# Side-chain replacements in a minibinder against an amidohydrolase

The target was an amidohydrolase from a Pseudonocardiales bacterium.

Target sequence: MSHPGRWARSPVDYHAHLLLPEGDHPPGVLKARCGDLMMTNATRHDQRPPGLTCQRCVFLADSPRHE

Starting binder: GITPKEYLQFLANNAPEVLQQLAELPPKTATKLLKKRIKAIAKVLAGKDDDDDDDFDDIPEDKKKEAKKVLKKELDEIFDDPKKRKKLKKLLNR

Co-folded model of the target and the binder:
């Protein structure tokens, strides 16, 4: 199965966020790595999209993760 | 980046879809998203750029109240169904 894109642009405030893994979203919404919520119809992108982007999500995307 | 004019136009153009979908969400979730919507509108009304400032407290309180009025007007214009209008207006008043 193809992956949905890892970034989502919220229609509520036009900010793009880096999403949590697909299994970690609360029911009925998408949740960002920064903690913000989005409606599930947010436009998805495989890479960081142009325009307004949440800077906490940008910082988190640049940070390596360890076990 | 996005200009304030472009940001305002985006918010105005998507208001029917956003508000209709918020009406379908649980009240706690809808309230959180309405607050984010109010913040976005209030930033435009305050003349703020699209900078990285996430602090809602930097926005003047009168602009936050004005943003709530704009959103309430959008609810009146978009929903013919008075039940959906009342639901979202209650969330705005909480």
């Amino acid at each position: 199965m193809s992956h949905p894109g890892r970034w989502a642009r919220s229609p509520v405030d036009y900010h793009a966020h880096l999403l949590l893994p697909e299994g970690d979203h609360p029911p009925g919404v998408l949740k960002a790595r920064c903690g913000d919520l989005m409606m599930t119809n947010a436009t998805r992108h495989d890479q960081r999209p142009p325009g307004l982007t949440c800077q906490r999500c940008v910082f988190l995307a640049d940070s390596p993760r360890h076990e | 980046g996005i200009t304030p004019k472009e940001y305002l136009q985006f918010l105005a153009n998507n208001a029917p879809e956003v508000l209709q979908q918020l009406a379908e969400l649980p009240p706690k979730t809808a309230t959180k998203l309405l607050k984010k919507r109010i913040k976005a509108i209030a930033k435009v009304l305050a003349g703020k750029d699209d900078d990285d400032d996430d602090d809602f407290d930097d926005i003047p309180e009168d602009k936050k109240k004005e943003a709530k009025k704009v959103l309430k007007k959008e609810l009146d214009e978009i929903f013919d169904d008075p039940k959906k209008r009342k639901k979202l207006k209650k969330l705005l008043n909480r």

All structures and binding effects described here came from computation, not experiment.

## Round 1: Asn14→Ser/Leu33→Lys

The binder carrying Asn14→Ser/Leu33→Lys ranked far worse than the starting design and could not be placed reliably on the target. Asn14 had hydrogen-bonded to the backbone of target Pro11, while Leu33 had rested against target Val12 and Leu37. A shorter hydrogen-bonding group or a charge in that nonpolar patch could each have been responsible.

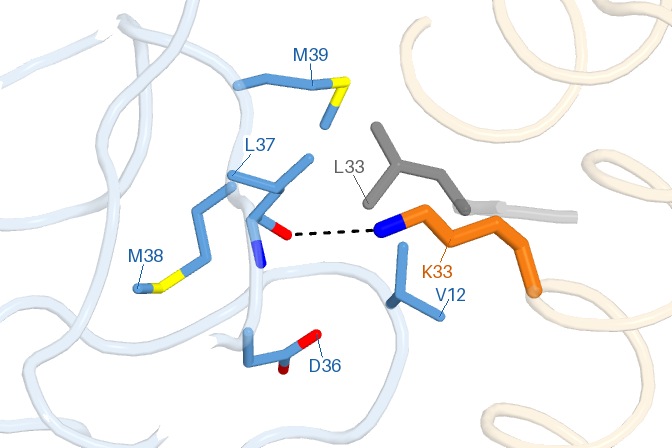
Leu33→Lys near target Val12, Leu37 and Met38, with the old side chain in gray, the new one in orange and target residues in blue. Only one of the repeated predictions is pictured each time, with dashes for its possible hydrogen bonds; the text counts only contacts that most of the models share.

## Round 2: Asn14→Gly

Asn14→Gly was predicted to impair binding. The hydrogen bond to target Pro11 disappeared, and binder Ile2 and Tyr7 lost touch with target Tyr14, as did binder Leu33 with target Val12. A new contact between binder Leu11 and target Asp13 did not compensate. The asparagine probably helped seat the first helix, which glycine may also have made more flexible.

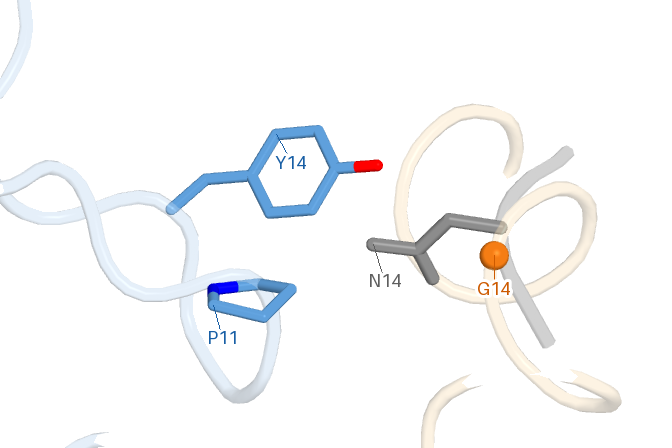
Asn14→Gly beside target Pro11 and Tyr14.

## Round 3: Leu11→Ile/Arg37→Leu

Leu11→Ile/Arg37→Leu ranked far worse, leaving no dependable model of the complex. Binder Leu11 had only grazed the target, whereas Arg37 had lain against target Val12 and hydrogen-bonded to the backbone of Pro11 and Val12. A leucine side chain cannot donate such bonds, making that replacement the likelier cause, although the pair was not separated.

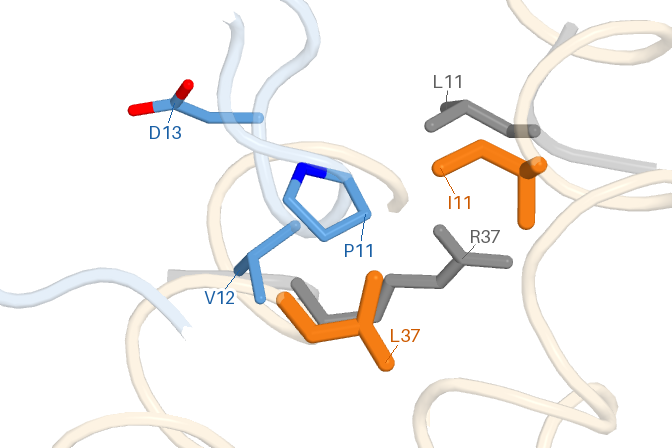
Arg37→Leu and Leu11→Ile with target Pro11, Val12 and Asp13.

## Round 4: Gln21→Gly/Thr29→Tyr

Gln21→Gly/Thr29→Tyr was predicted to improve binding and became the running best. In the binder's second helix, Thr29 had scarcely reached target Val29 and Leu37, but the larger tyrosine ring lay against both. In the first helix, Gly21 gave up the glutamine's hydrogen bond to target Asn41 and most of its contact with Met39, which binder Val18 also stopped touching. The added nonpolar contact plausibly outweighed these losses.

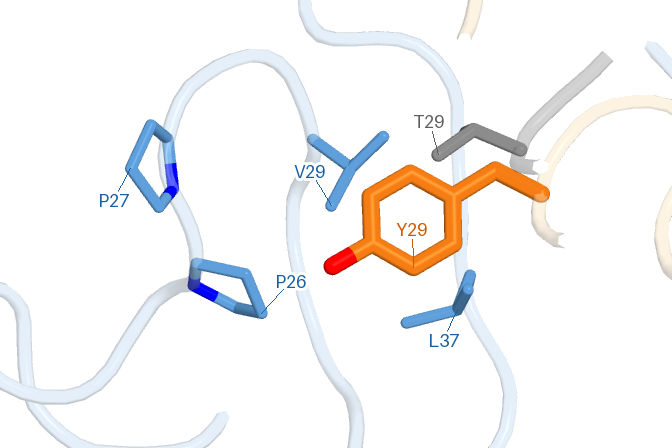
Thr29→Tyr with target Pro26, Pro27, Val29 and Leu37.

## Round 5: Glu17→Asp/Arg37→His

With Glu17→Asp/Arg37→His, the binder ranked worse than the running best. Glu17 had hydrogen-bonded to target Asn41, which the shorter aspartate only brushed. His37 preserved the contact and backbone hydrogen bond with target Val12 but lost the bond to Pro11. Both replacements shortened a polar side chain, so either may have cost the design through lack of reach.

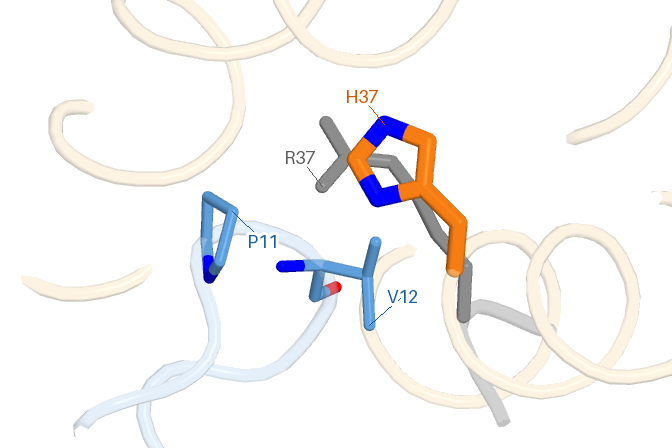
Arg37→His beside target Pro11 and Val12.

## Round 6: Tyr7→His

Tyr7→His was predicted to be harmless but offered no gain, so tyrosine stayed. Histidine retained the hydrogen bond to the backbone of target Asp13 and the contact with Leu52, while giving up close packing against Asp13 and Tyr14. The retained interactions appeared sufficient at this position in the first helix.

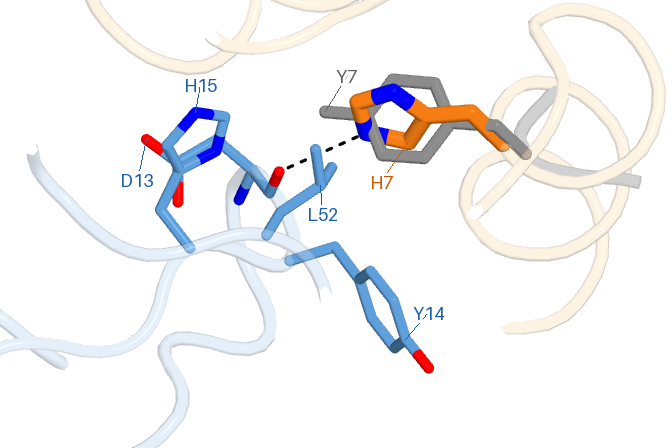
Tyr7→His among target Asp13, Tyr14, His15 and Leu52.

## Round 7: Tyr29→Thr

The reversal Tyr29→Thr ranked worse. Threonine again made only glancing contact with target Val29 and Leu37. Because binder Gly21 remained in place, this comparison isolated the benefit of tyrosine, probably its coverage of those nonpolar side chains. It did not establish whether the glycine itself helped.

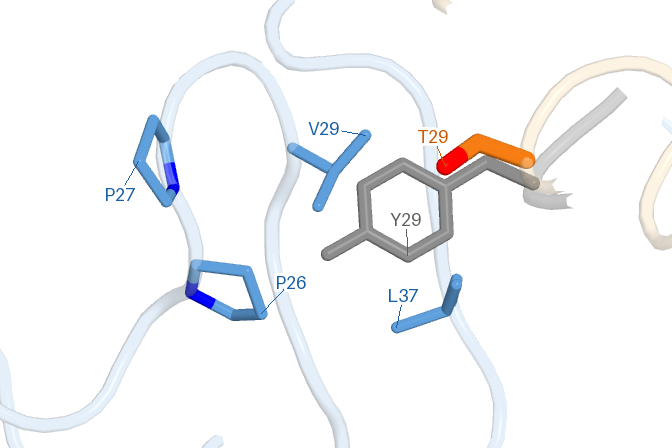
Tyr29→Thr with target Pro26, Pro27, Val29 and Leu37.

## Round 8: Tyr7→His/Glu17→His

The combination Tyr7→His/Glu17→His was predicted to be harmful. His7 made the same contacts as in round 6, where it had been neutral, which pointed to position 17 or to the pairing. Yet His17 still hydrogen-bonded to target Asn41 and also nestled against it, so the contacts did not explain the decline.

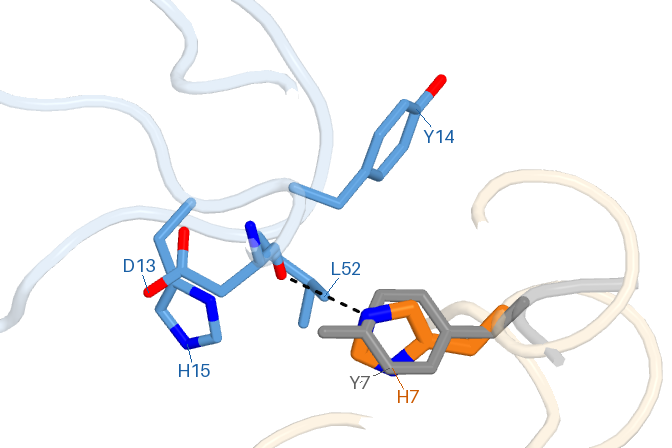
Tyr7→His among target Asp13, Tyr14, His15 and Leu52.

## Round 9: Gly1→Ser

Gly1→Ser ranked better and was carried into the running best. Neither residue at the binder's amino terminus made lasting contact with the target, leaving the gain without an evident explanation at the interface.

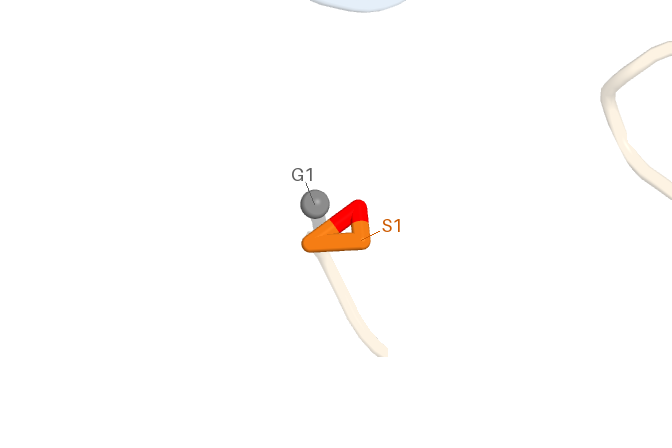
Gly1→Ser, with no target residue close enough to be drawn.

## Round 10: Leu22→Asn

Leu22→Asn was predicted to impair binding severely, and the binder's position became uncertain. Leu22, in the first helix, had leaned on target Met39. Asparagine is smaller and polar, a poor partner for methionine, and it also favors helices less than leucine does. Either property could have mattered.

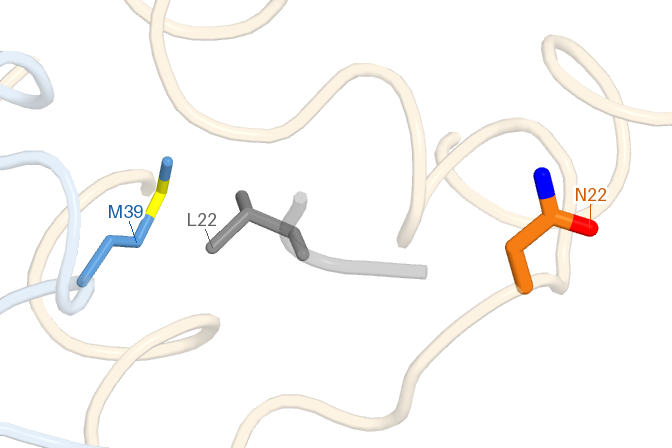
Leu22→Asn near target Met39, with the variant laid onto the earlier design's pose.

## Round 11: Leu33→Ala

The binder with Leu33→Ala ranked far worse and had no convincing bound arrangement. Alanine was nonpolar and suited to the second helix, but presumably too small to fill leucine's place against target Val12 and Leu37. Together with round 1, this suggested that the site needed hydrophobic bulk.

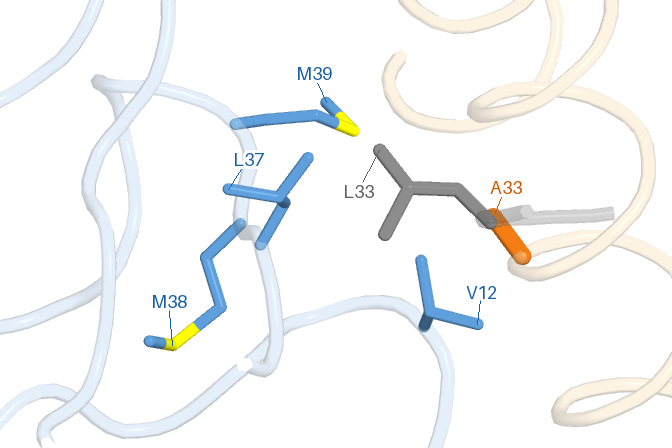
Leu33→Ala facing target Val12, Leu37, Met38 and Met39.

## Round 12: Arg37→Ile

Arg37→Ile also ranked far worse, with no trustworthy placement on the target. Like leucine in round 3, isoleucine could not reproduce arginine's hydrogen bonds to the backbone of target Pro11 and Val12. This single replacement supported the inference that the loop's carbonyl groups needed a donor.

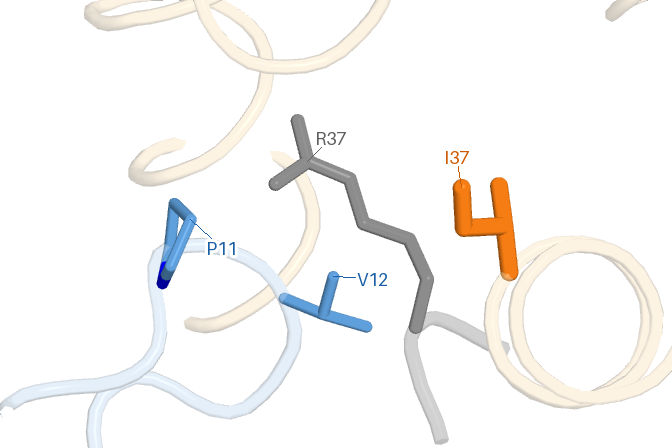
Arg37→Ile beside target Pro11 and Val12.

## Round 13: Lys36→Gln

Lys36→Gln was predicted to be helpful and joined the running best. The lysine, in the second helix, had formed a salt bridge with target Asp36. Glutamine stayed against that residue but exchanged the salt bridge for a hydrogen bond to the backbone of target Leu37. Binder Tyr7, Lys32 and Leu33 also gained contacts with target His15, Leu37 and Met38, respectively. An amide can pair with the edge of a strand, and here it may have seated the binder more closely than the charge pair had.

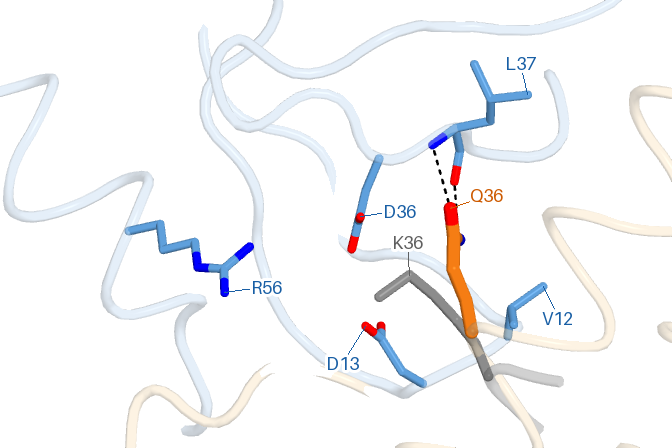
Lys36→Gln with target Asp36 and Leu37, and nearby Val12, Asp13 and Arg56.

## Round 14: Leu33→Phe

Leu33→Phe ranked worse. The ring kept leucine's contacts with target Leu37 and Met38 and reached Val12, Val29 and Met39 as well. However, binder Tyr7, Leu25 and Gln36 lost their packing against target His15, Val29 and Asp36, respectively. Phenylalanine may have been bulky enough to push its neighbors away, so more contact at one residue did not mean a better overall fit.

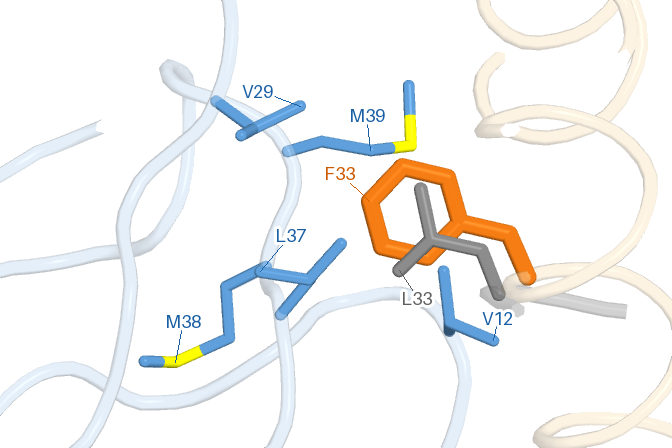
Leu33→Phe among target Val12, Val29, Leu37, Met38 and Met39.

## Round 15: Ile2→Val/Asp53→Asn

Ile2→Val/Asp53→Asn left the ranking essentially unchanged and was not kept. Val2 lost isoleucine's contact with target Leu52, and the neutral Asn53 lost aspartate's salt bridge with target Arg56. Both positions lay in binder loops, where mobility and exposure to water may have limited the value of these interactions.

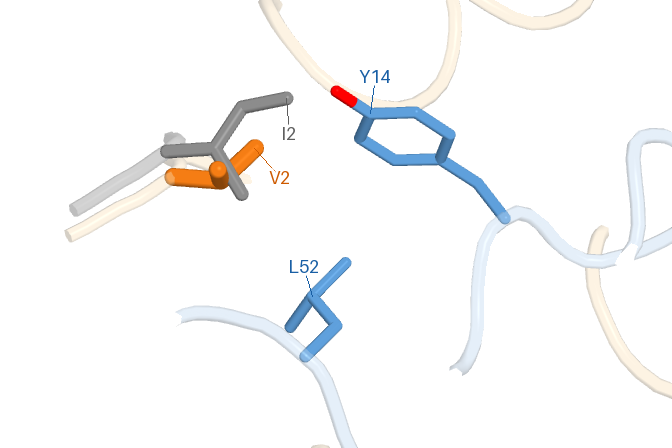
Ile2→Val near target Tyr14 and Leu52.

## Round 16: Asp51→Ser

Asp51→Ser was predicted to make little difference, and the running best stood. The aspartate, in an acidic binder loop, had rested against target Gln55, which serine only skimmed. This contact seemed to contribute little.

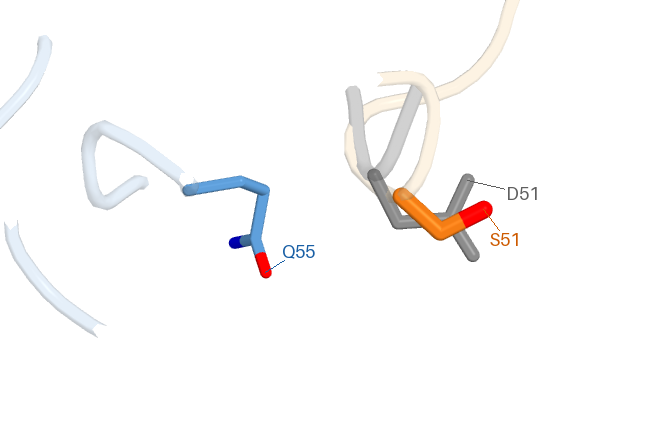
Asp51→Ser beside target Gln55.

## The final design

The best design overall came from round 13 and carried Gly1→Ser/Gln21→Gly/Thr29→Tyr/Lys36→Gln. It ranked far better than the starting binder, and its interface was modelled with confidence.

Final binder: SITPKEYLQFLANNAPEVLQGLAELPPKYATKLLKQRIKAIAKVLAGKDDDDDDDFDDIPEDKKKEAKKVLKKELDEIFDDPKKRKKLKKLLNR

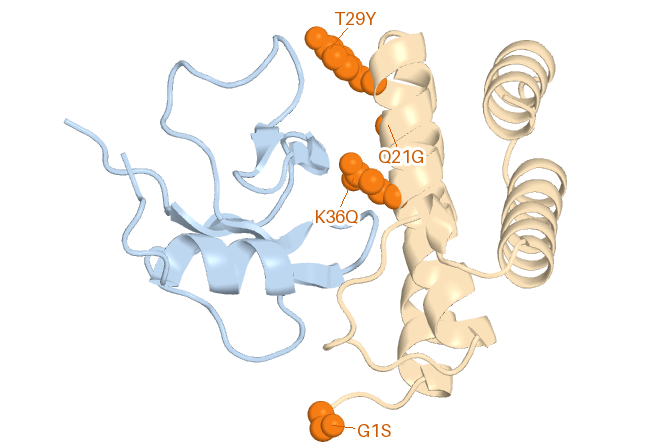
The whole final complex, with the target in pale blue, the binder in pale orange and side chains that differ from the start as orange spheres.

## What the predictions favored

The predictions favored well-fitted hydrophobic side chains over the target's Val29, Leu37, Met38 and Met39. On the binder, that meant leucine at 22, tyrosine at 29 and leucine at 33, where alanine appeared too small and phenylalanine too large.

They also favored hydrogen bonds to the target's backbone: binder Asn14 to Pro11, Arg37 to Pro11 and Val12, Gln36 to Leu37, and tyrosine or histidine at 7 to Asp13. Glu17, facing target Asn41, was best retained, though it was only ever replaced alongside another residue. Ser1 was preferred for unclear reasons, while the loop contacts at binder positions 2, 51 and 53 seemed dispensable.

The replacements to avoid on this evidence were glycine at 14, a small polar residue at 22 or 29, a marked change of size at 33 and, especially, an aliphatic side chain in place of the binder's Arg37.